Designing a nanobody against a ferritin-like domain

An arginine at the end of a helix, with a long side chain and a positively charged tip, marks this site on a ferritin-like domain-containing protein from Rhizobiaceae. Every structure and every change in binding described here is computed by a predictive model, and none is measured.

Target: MAHTQDHFANWLRDAHGLEEQAVTMLAAQARRIENYPLLKARIEEHLAETKGHVQALQSLLDKLPNGRTSILKDVTGRLSATLQGLGGALTHDEVVKGAMAAYAFEHVEIATYRVLIAAADELGEVEAKAVFEDILADEVAMASWLEENLDDTTRLFLMRDERELQAKR

Starting nanobody: QVQLVESGGGLVQSGDSLRLSCTASGRTSRFDDMGWYRQAPGKRRELVADISDDGRKRYADSVKGRFTISRDNTKDTVYLQMNSLKPEDTAVYYCNALSDDGDKVYWGKGTQVTVSS

This is the structural model for those sequences.
């Protein structure tokens, strides 16, 4: 089980890094959104959830040898930077691109927690598995909300832009 | 559930006037902007006029000086006064409204305006 434990530890560090980057992305989106109050409110709600996820994962990491350092931090950083680049802060369609980036990021997180749940099962890590399942539920709920609301956000952007109102954010 | 209901369309002759109304019905939402679009057969939907909640107005070049948009925020109603109508104004006229608090765009079903020469 030494190799399995090493993979689990590395993937847990990756998840923690992803959640920290999600805090950064969601906080920036929440500050910048001006004309999309339902999207703003949901992002603020999920930001609070994501901060809780960071703390829950940190608690799990504190129980591991070498749990404070991710050897895959560069890979996590590159994924986050790519998704933030899709967020459109430098483009006129920022709010649409931001919602797209948030939706894609949620699915990366969903995949990560499904992998962690499987690894936790193989190791008999009952406490960790329960934590991942609770977090996974939040990520699925956010992904579902974004999926259901992208249409409305897009339509509002198109109309605000057509009306020469501030549409970007 | 909000619905926009247009009224005031019809068949008129060139040079006549019509007044369109559009009222929000159902559960009330706050609206940022309200406006009028039109679509003639075989053409794309085009903006006619819009009005912000603070009264800023815009008009398509083709209707400037002939059409006037106004709104009554106490009734959630937008109006389009159409003067000196031309056959080129023949179209289905659609009202829309942008939600201020709900991230939505609402469209009416449209009202036909036909201007004969």
């Amino acid at each position: 089980m030494a190799h399995t434990q090493d993979h689990f530890a590395n993937w847990l560090r990756d998840a923690h890094g992803l959640e920290e980057q999600a805090v950064t992305m969601l906080a920036a989106q929440a500050r910048r959104i001006e004309n999309y109050p339902l999207l703003k409110a949901r992002i603020e709600e999920h930001l609070a959830e994501t901060k809780g996820h960071v703390q829950a994962l940190q608690s799990l990491l504190d129980k591991l040898p070498n749990g404070r350092t991710s050897i895959l931090k560069d890979v996590t950083g590159r994924l986050s930077a790519t998704l933030q680049g899709l967020g459109g802060a430098l483009t006129h369609d920022e709010v649409v691109k931001g919602a797209m980036a948030a939706y894609a990021f949620e699915h990366v997180e969903i995949a990560t927690y499904r992998v962690l749940i499987a690894a936790a099962d193989e190791l008999g890590e009952v406490e960790a598995k329960a934590v991942f399942e609770d977090i996974l539920a939040d990520e699925v709920a956010m992904a579902s909300w974004l999926e259901e609301n992208l249409d409305d956000t897009t339509r509002l952007f198109l109309m605000r832009d057509e009306r020469e109102l501030q549409a970007k954010r | 559930q909000v619905q926009l209901v247009e009224s005031g369309g019809g068949l008129v002759q060139s040079g006549d006037s019509l007044r369109l109304s559009c009222t929000a019905s159902g559960r009330t939402s706050r609206f940022d902007d309200m406006g009028w679009y039109r679509q003639a057969p075989g053409k794309r939907r085009e903006l006619v006029a819009d009005i912000s909640d603070d009264g800023r107005k815009r008009y398509a070049d083709s209707v400037k000086g002939r059409f006037t948009i106004s709104r009554d925020n106490t009734k959630d109603t937008v109006y389009l006064q159409m003067n000196s109508l031309k056959p080129e104004d023949t179209a289905v006229y659609y009202c829309n409204a942008l939600s201020d608090d709900g991230d939505k765009v609402y469209w009416g079903k449209g009202t036909q305006v036909t201007v004969s020469s």

Numbering runs sequentially along each chain, without an antibody scheme. The arginine is the target's Arg163. Its helix also carries Asp152, Leu156, Met159, Arg160 and Glu162, and leads into a loop with Glu164 and Leu165. Target residues Tyr36 to Leu39 form a second patch. All mutations are in the binder, and each candidate is made from and compared with the reference, the best design so far.

Candidate 1 is Leu98→Met + Gly102→Ser + Asp103→Lys, all in CDR3. Leu98 rests on the target's Leu156, Met159 and Arg163, and Gly102 grazes Pro37 and Leu38. Asp103 lies against target residues 36 to 38 and hydrogen-bonds to the backbone of Leu38 and Leu39. Predicted affinity falls sharply, and no reliable complex emerges. Lysine cannot accept hydrogen bonds from backbone amides as aspartate can, which may contribute.

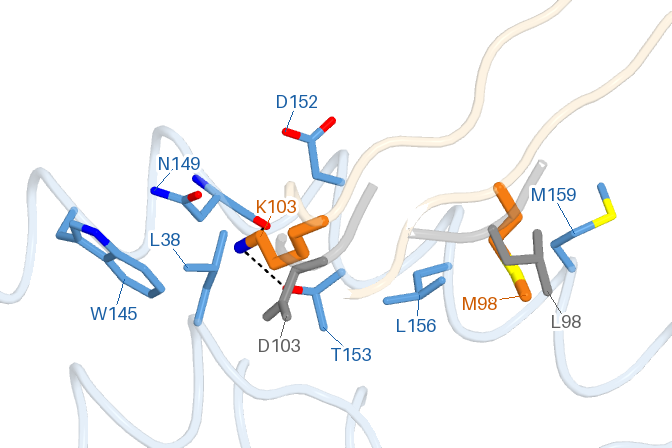
Asp103→Lys and Leu98→Met near the target's Leu38, Asp152, Leu156 and Met159, with old side chains gray, new ones orange and target residues blue. These views use one predicted model apiece and draw its polar contacts as dashes; only those that persist from model to model count as bonds in the text.

Candidate 2 is Ser52→His + Asp101→Glu. Ser52 in CDR2 has no lasting contact, while Asp101 brushes the target's Pro37 and Leu38. The result is a predicted gain, and this becomes the reference. His52 just reaches the target's Leu165, and Glu101 touches as lightly as before. Binder Asp33 replaces Asp50 as the salt-bridge partner of Arg163, and around the target's Glu162, binder Tyr37 gains a hydrogen bond while Arg58 loses one. These shifts give no clear explanation.

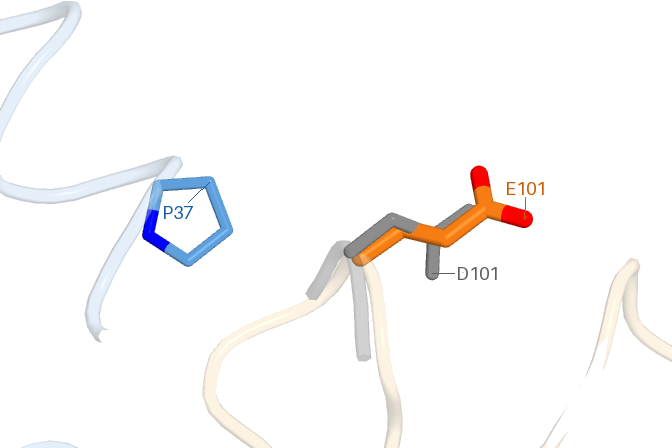
Asp101→Glu beside the target's Pro37.

Candidate 3 is Asp33→Ser + Gly102→Val. Asp33 in CDR1 pairs with the target's Arg163 and leans on Leu165, whereas Gly102 hardly meets Leu38. Predicted affinity rises, and both mutations are carried forward. Ser33 hydrogen-bonds to Arg163, Val102 packs against Leu38, and the binder's Asp50 and Arg58 recover their lost bonds. Serine may leave the arginine free to pair with Asp50, while valine adds hydrophobic contact, and either could account for the gain.

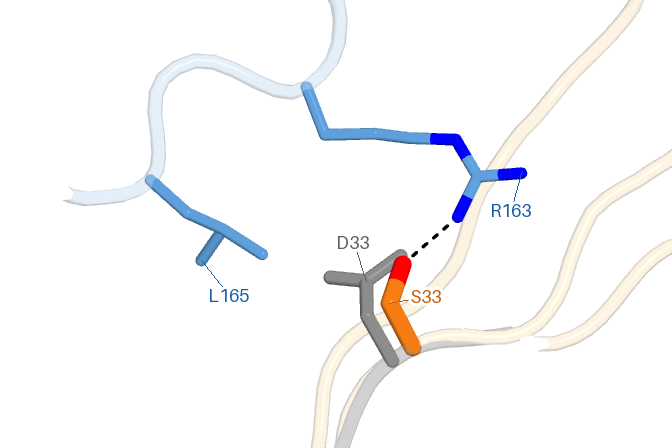
Asp33→Ser with the target's Arg163 and Leu165.

Candidate 4 is Arg58→Phe + Glu101→Arg + Asp103→Glu. Arg58 in CDR2 bonds to the target's Glu162 backbone, lies along Arg163 and forms a salt bridge with Glu164. Glu101 skims the Leu38 patch, where Asp103 holds the backbone. A large predicted loss follows, with no dependable pose. Phenylalanine cannot make the polar bonds of position 58, and glutamate may overreach at 103, but their effects cannot be separated.

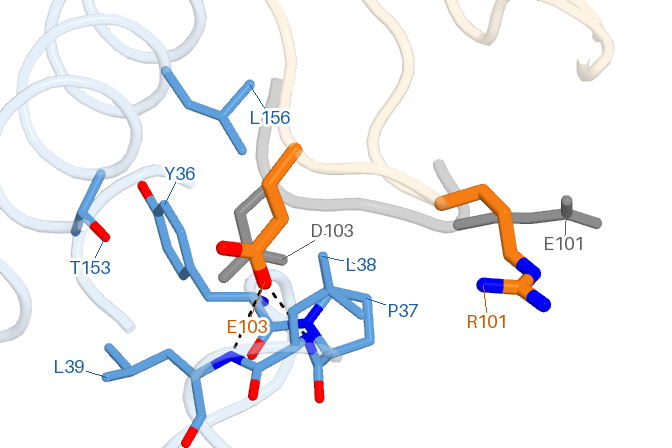
Asp103→Glu and Glu101→Arg near target residues Tyr36 to Leu39.

Candidate 5 is Arg56→Tyr + Leu98→Met. Arg56 in CDR2 hydrogen-bonds to the backbone of the target's Arg163, and Leu98 touches Leu156, Met159, Arg160 and Arg163. Predicted affinity falls, so the reference stands. Met98 keeps the same neighbors and binder Tyr37 gains contact with Met159, but Tyr56 finds no stable partner. The missing backbone bond is the likelier cause, though methionine's greater flexibility could also cost something.

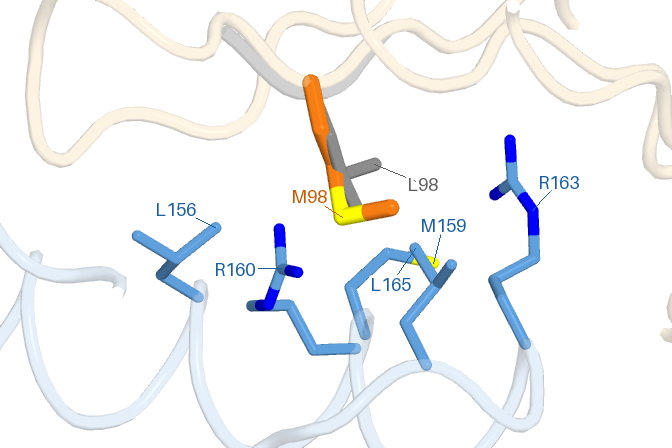
Leu98→Met among the target's Leu156, Met159, Arg160 and Arg163.

Candidate 6 is Leu98→Asn + Val105→Phe. Both original residues sit on the target's Leu156 and Met159, with Val105 also reaching Arg155. The predicted loss is severe, and the binder cannot be placed with confidence. A polar amide probably suits this greasy helix face poorly, and a phenyl ring may crowd it.

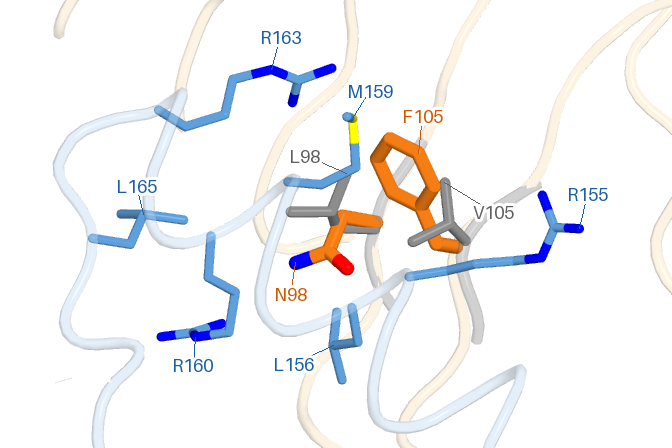
Leu98→Asn and Val105→Phe, laid onto the reference pose, by the target's Arg155, Leu156 and Met159.

Candidate 7 is Ser33→Asn + Arg56→Asn + Asp103→Glu. Ser33 and Arg56 both hydrogen-bond to the target's Arg163, and Asp103 to the backbone of Leu38 and Leu39. Predicted affinity falls steeply. Asn33 keeps its bond and packs against Arg163 and Leu165, but Asn56 loses touch. Glu103 reaches Leu156 and bonds to Leu38, yet no longer to Leu39. Despite new bonds from binder Arg58 and Asp100, the salt bridges from Asp32 to Arg160 and from Asp50 to Arg163 disappear, as does the contact of His52 with Leu165. Precise polar geometry seems to matter more than added packing.

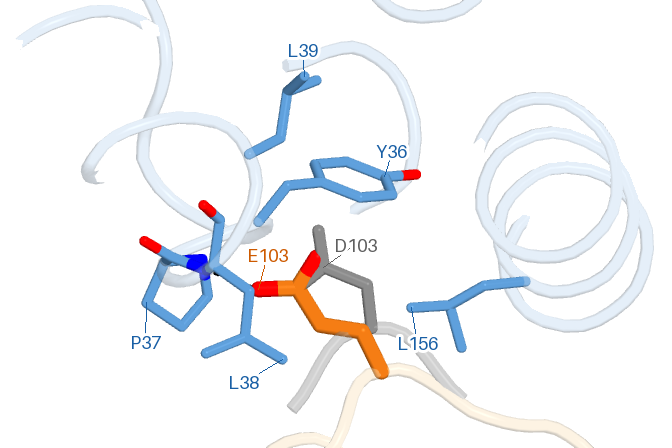
Asp103→Glu with the target's Tyr36 to Leu39 and Leu156.

Candidate 8 is Phe31→Leu + Arg58→Asn + Val105→Pro. Phe31 has no persistent contact, Arg58 spans the target's Glu162 to Glu164, and Val105 covers Arg155, Leu156 and Met159. Here the model gives a predicted gain, making this the new reference. Leu31 stays out of contact, Asn58 bonds to the Arg163 backbone, and Pro105 rests on Met159. In the binder framework, Leu47 now meets Glu162 and Arg163, and Tyr37 trades Glu162 for Met159, while in CDR3 Leu98 leaves Leu156. The shorter asparagine may let the framework settle closer, and proline may stiffen CDR3, but neither is tested alone.

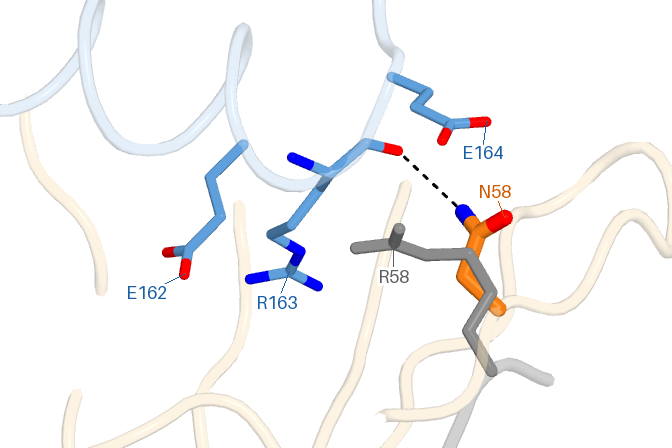
Arg58→Asn beside the target's Glu162, Arg163 and Glu164.

Candidate 9 is Ser33→Phe + Glu101→Met. Ser33 hydrogen-bonds to the target's Arg163, and Glu101 lightly touches Pro37 and Leu38. The pair brings a heavy predicted loss. Met101 remains peripheral, while Phe33 packs on Leu165 without bonding to the arginine. Binder His52 loses Leu165, Leu47 loses Glu162, and Arg56 loses its bond to the Glu164 backbone. The ring probably displaces its neighbors as well as removing a polar contact.

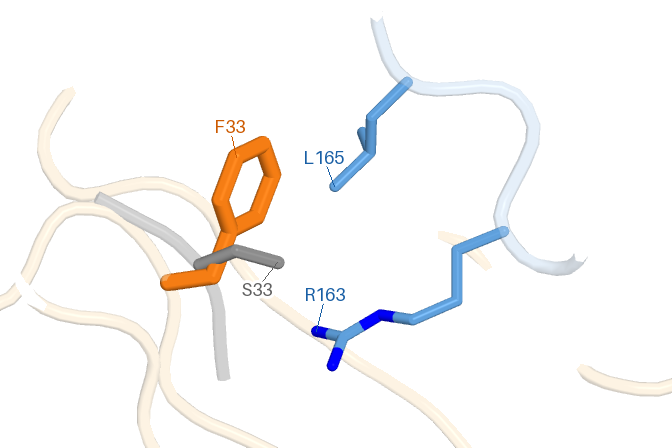
Ser33→Phe with the target's Arg163 and Leu165.

Candidate 10 is Asn58→Arg + Leu98→Trp. Asn58 bonds to the backbone of the target's Arg163, and Leu98 lies against that same residue. Predicted affinity falls a long way, leaving no trustworthy pose. Earlier references accommodate Arg58, so the bulky tryptophan is the stronger suspect, although the reversal may also undo part of the previous gain.

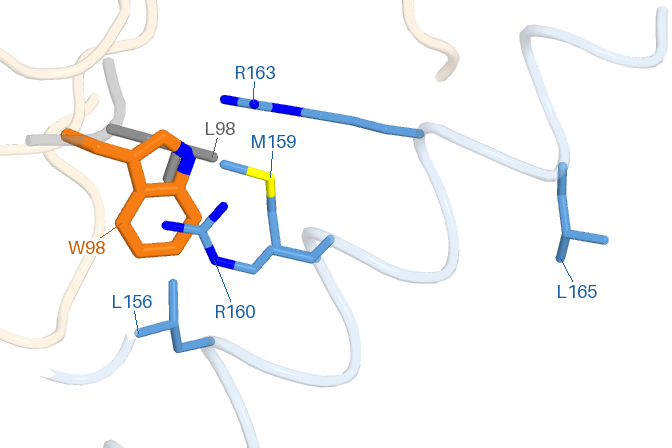
Leu98→Trp near the target's Leu156, Met159, Arg160 and Arg163.

Candidate 11 is His52→Asp + Leu98→Trp + Lys104→Arg. His52 touches the target's Leu165, Leu98 touches Arg163, and Lys104 forms a salt bridge with Asp152. The predicted loss is large, and the binding mode is uncertain. Arginine preserves the charge at 104, so crowding by tryptophan or an acid placed beside Leu165 seems more likely to blame.

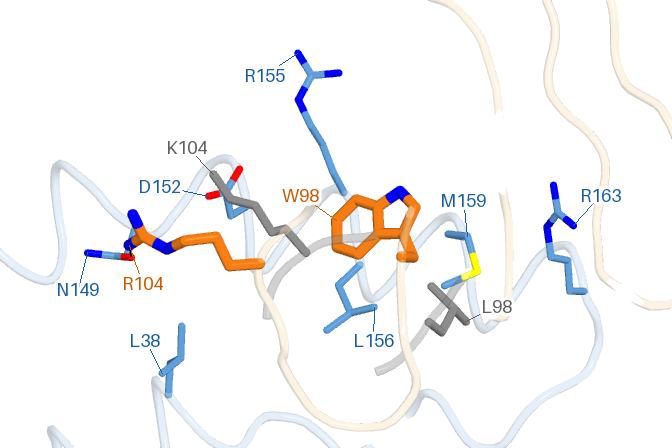
Leu98→Trp and Lys104→Arg along the target's Asp152, Leu156, Met159 and Arg163.

Candidate 12 is Ser33→Asp + His52→Thr + Asp103→Pro. The original residues engage the target's Arg163, Leu165 and Leu38 patch, respectively. Predicted affinity falls drastically, with no convincing complex. Asp33 is tolerated in the earliest designs, so suspicion turns more to proline, whose ring cannot replace the hydrogen bonds of Asp103.

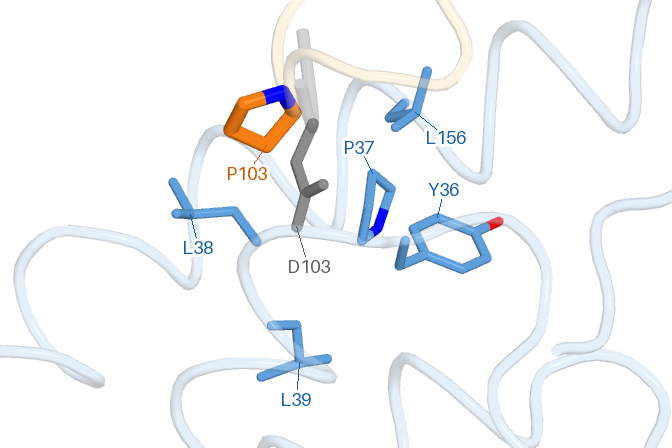
Asp103→Pro at target residues Tyr36 to Leu39.

Candidate 13 is Asp50→Arg + Val102→Ala. Asp50 in CDR2 forms a salt bridge with the target's Arg163, and Val102 covers Leu38. A major predicted loss results, and the model settles on no pose. The charge reversal would set one arginine against another, a plausible source of repulsion, while alanine offers Leu38 less surface.

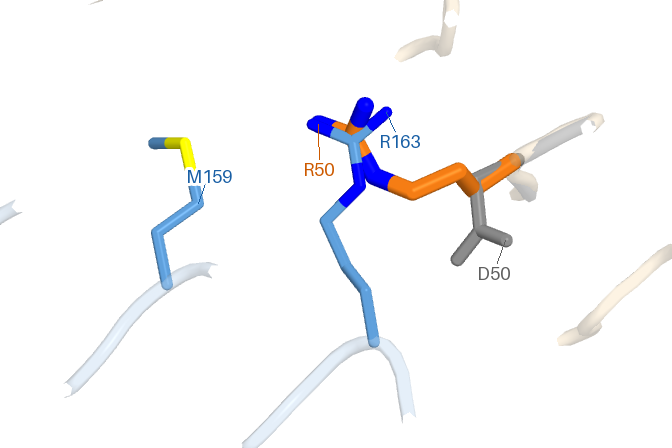
Asp50→Arg, laid onto the reference pose, near the target's Met159 and Arg163.

Candidate 14 is Asp100→Tyr + Asp103→Tyr. Asp100 only grazes the target's Pro37, whereas Asp103 bonds to the backbone of Leu38 and Leu39. Predicted affinity falls far below the reference, and no pose is credible. Position 103 is the more probable cause, since a large ring is a poor substitute for a compact carboxylate.

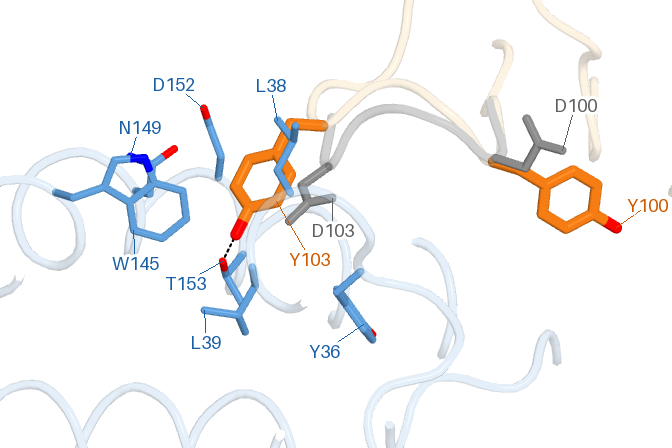
Asp103→Tyr and Asp100→Tyr near the target's Tyr36, Leu38, Leu39 and Asp152.

Candidate 15 is His52→Leu + Arg56→His + Asp103→Phe. His52 rests on the target's Leu165, Arg56 bonds to the Glu164 backbone, and Asp103 holds the Leu38 patch. The outcome is a large predicted loss, without a reliable structure. Phenylalanine has no side-chain hydrogen-bond acceptor, and histidine may be too short at 56, so both backbone attachments could be missing.

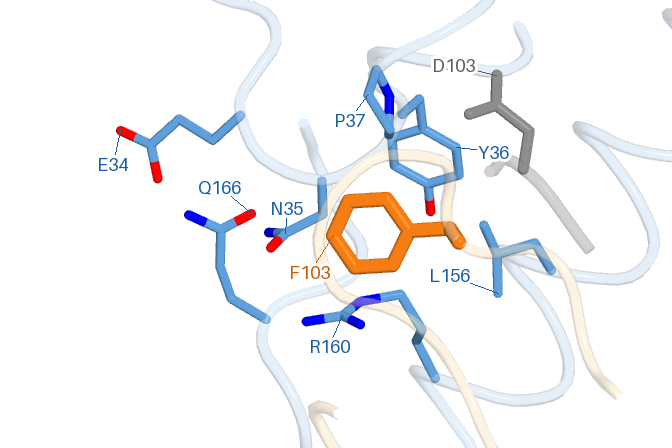
Asp103→Phe, laid onto the reference pose, near the target's Asn35, Tyr36, Pro37 and Leu156.

The best design overall is candidate 8, carrying Phe31→Leu + Asp33→Ser + Ser52→His + Arg58→Asn + Asp101→Glu + Gly102→Val + Val105→Pro. Its predicted binding is far better than that of the start, although its modelled interface is only moderately confident.

Final nanobody: QVQLVESGGGLVQSGDSLRLSCTASGRTSRLDSMGWYRQAPGKRRELVADIHDDGRKNYADSVKGRFTISRDNTKDTVYLQMNSLKPEDTAVYYCNALSDEVDKPYWGKGTQVTVSS

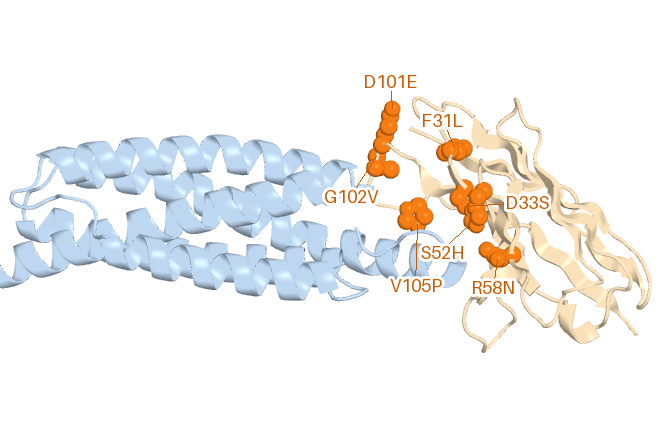
The final complex, with the target pale blue, the binder pale orange and the side chains that differ from the start as orange spheres.

The predictions favor a binder that surrounds the target's Arg163, with an acid at binder position 50, a small polar residue at 33, leucine at 98, and hydrogen bonds from Asn96 and the Met34 backbone. Binder Arg56 and Asn58 hold the nearby target backbone, and His52 covers Leu165. The target's Met159 takes hydrophobic packing from Tyr37, Pro105 and Trp107, and its Asp152 pairs with Lys104. At the second patch, the favored arrangement is Val102 against Leu38 and a short acid, Asp103, bonded to the backbone.

The predictions argue against a positive charge at 50, aromatic bulk at 33, 98 or 105, and replacing Arg56, Leu98 or Asp103. Since every candidate combines mutations, these preferences remain inferences, best supported where losses recur with different replacements, as at 98 and 103.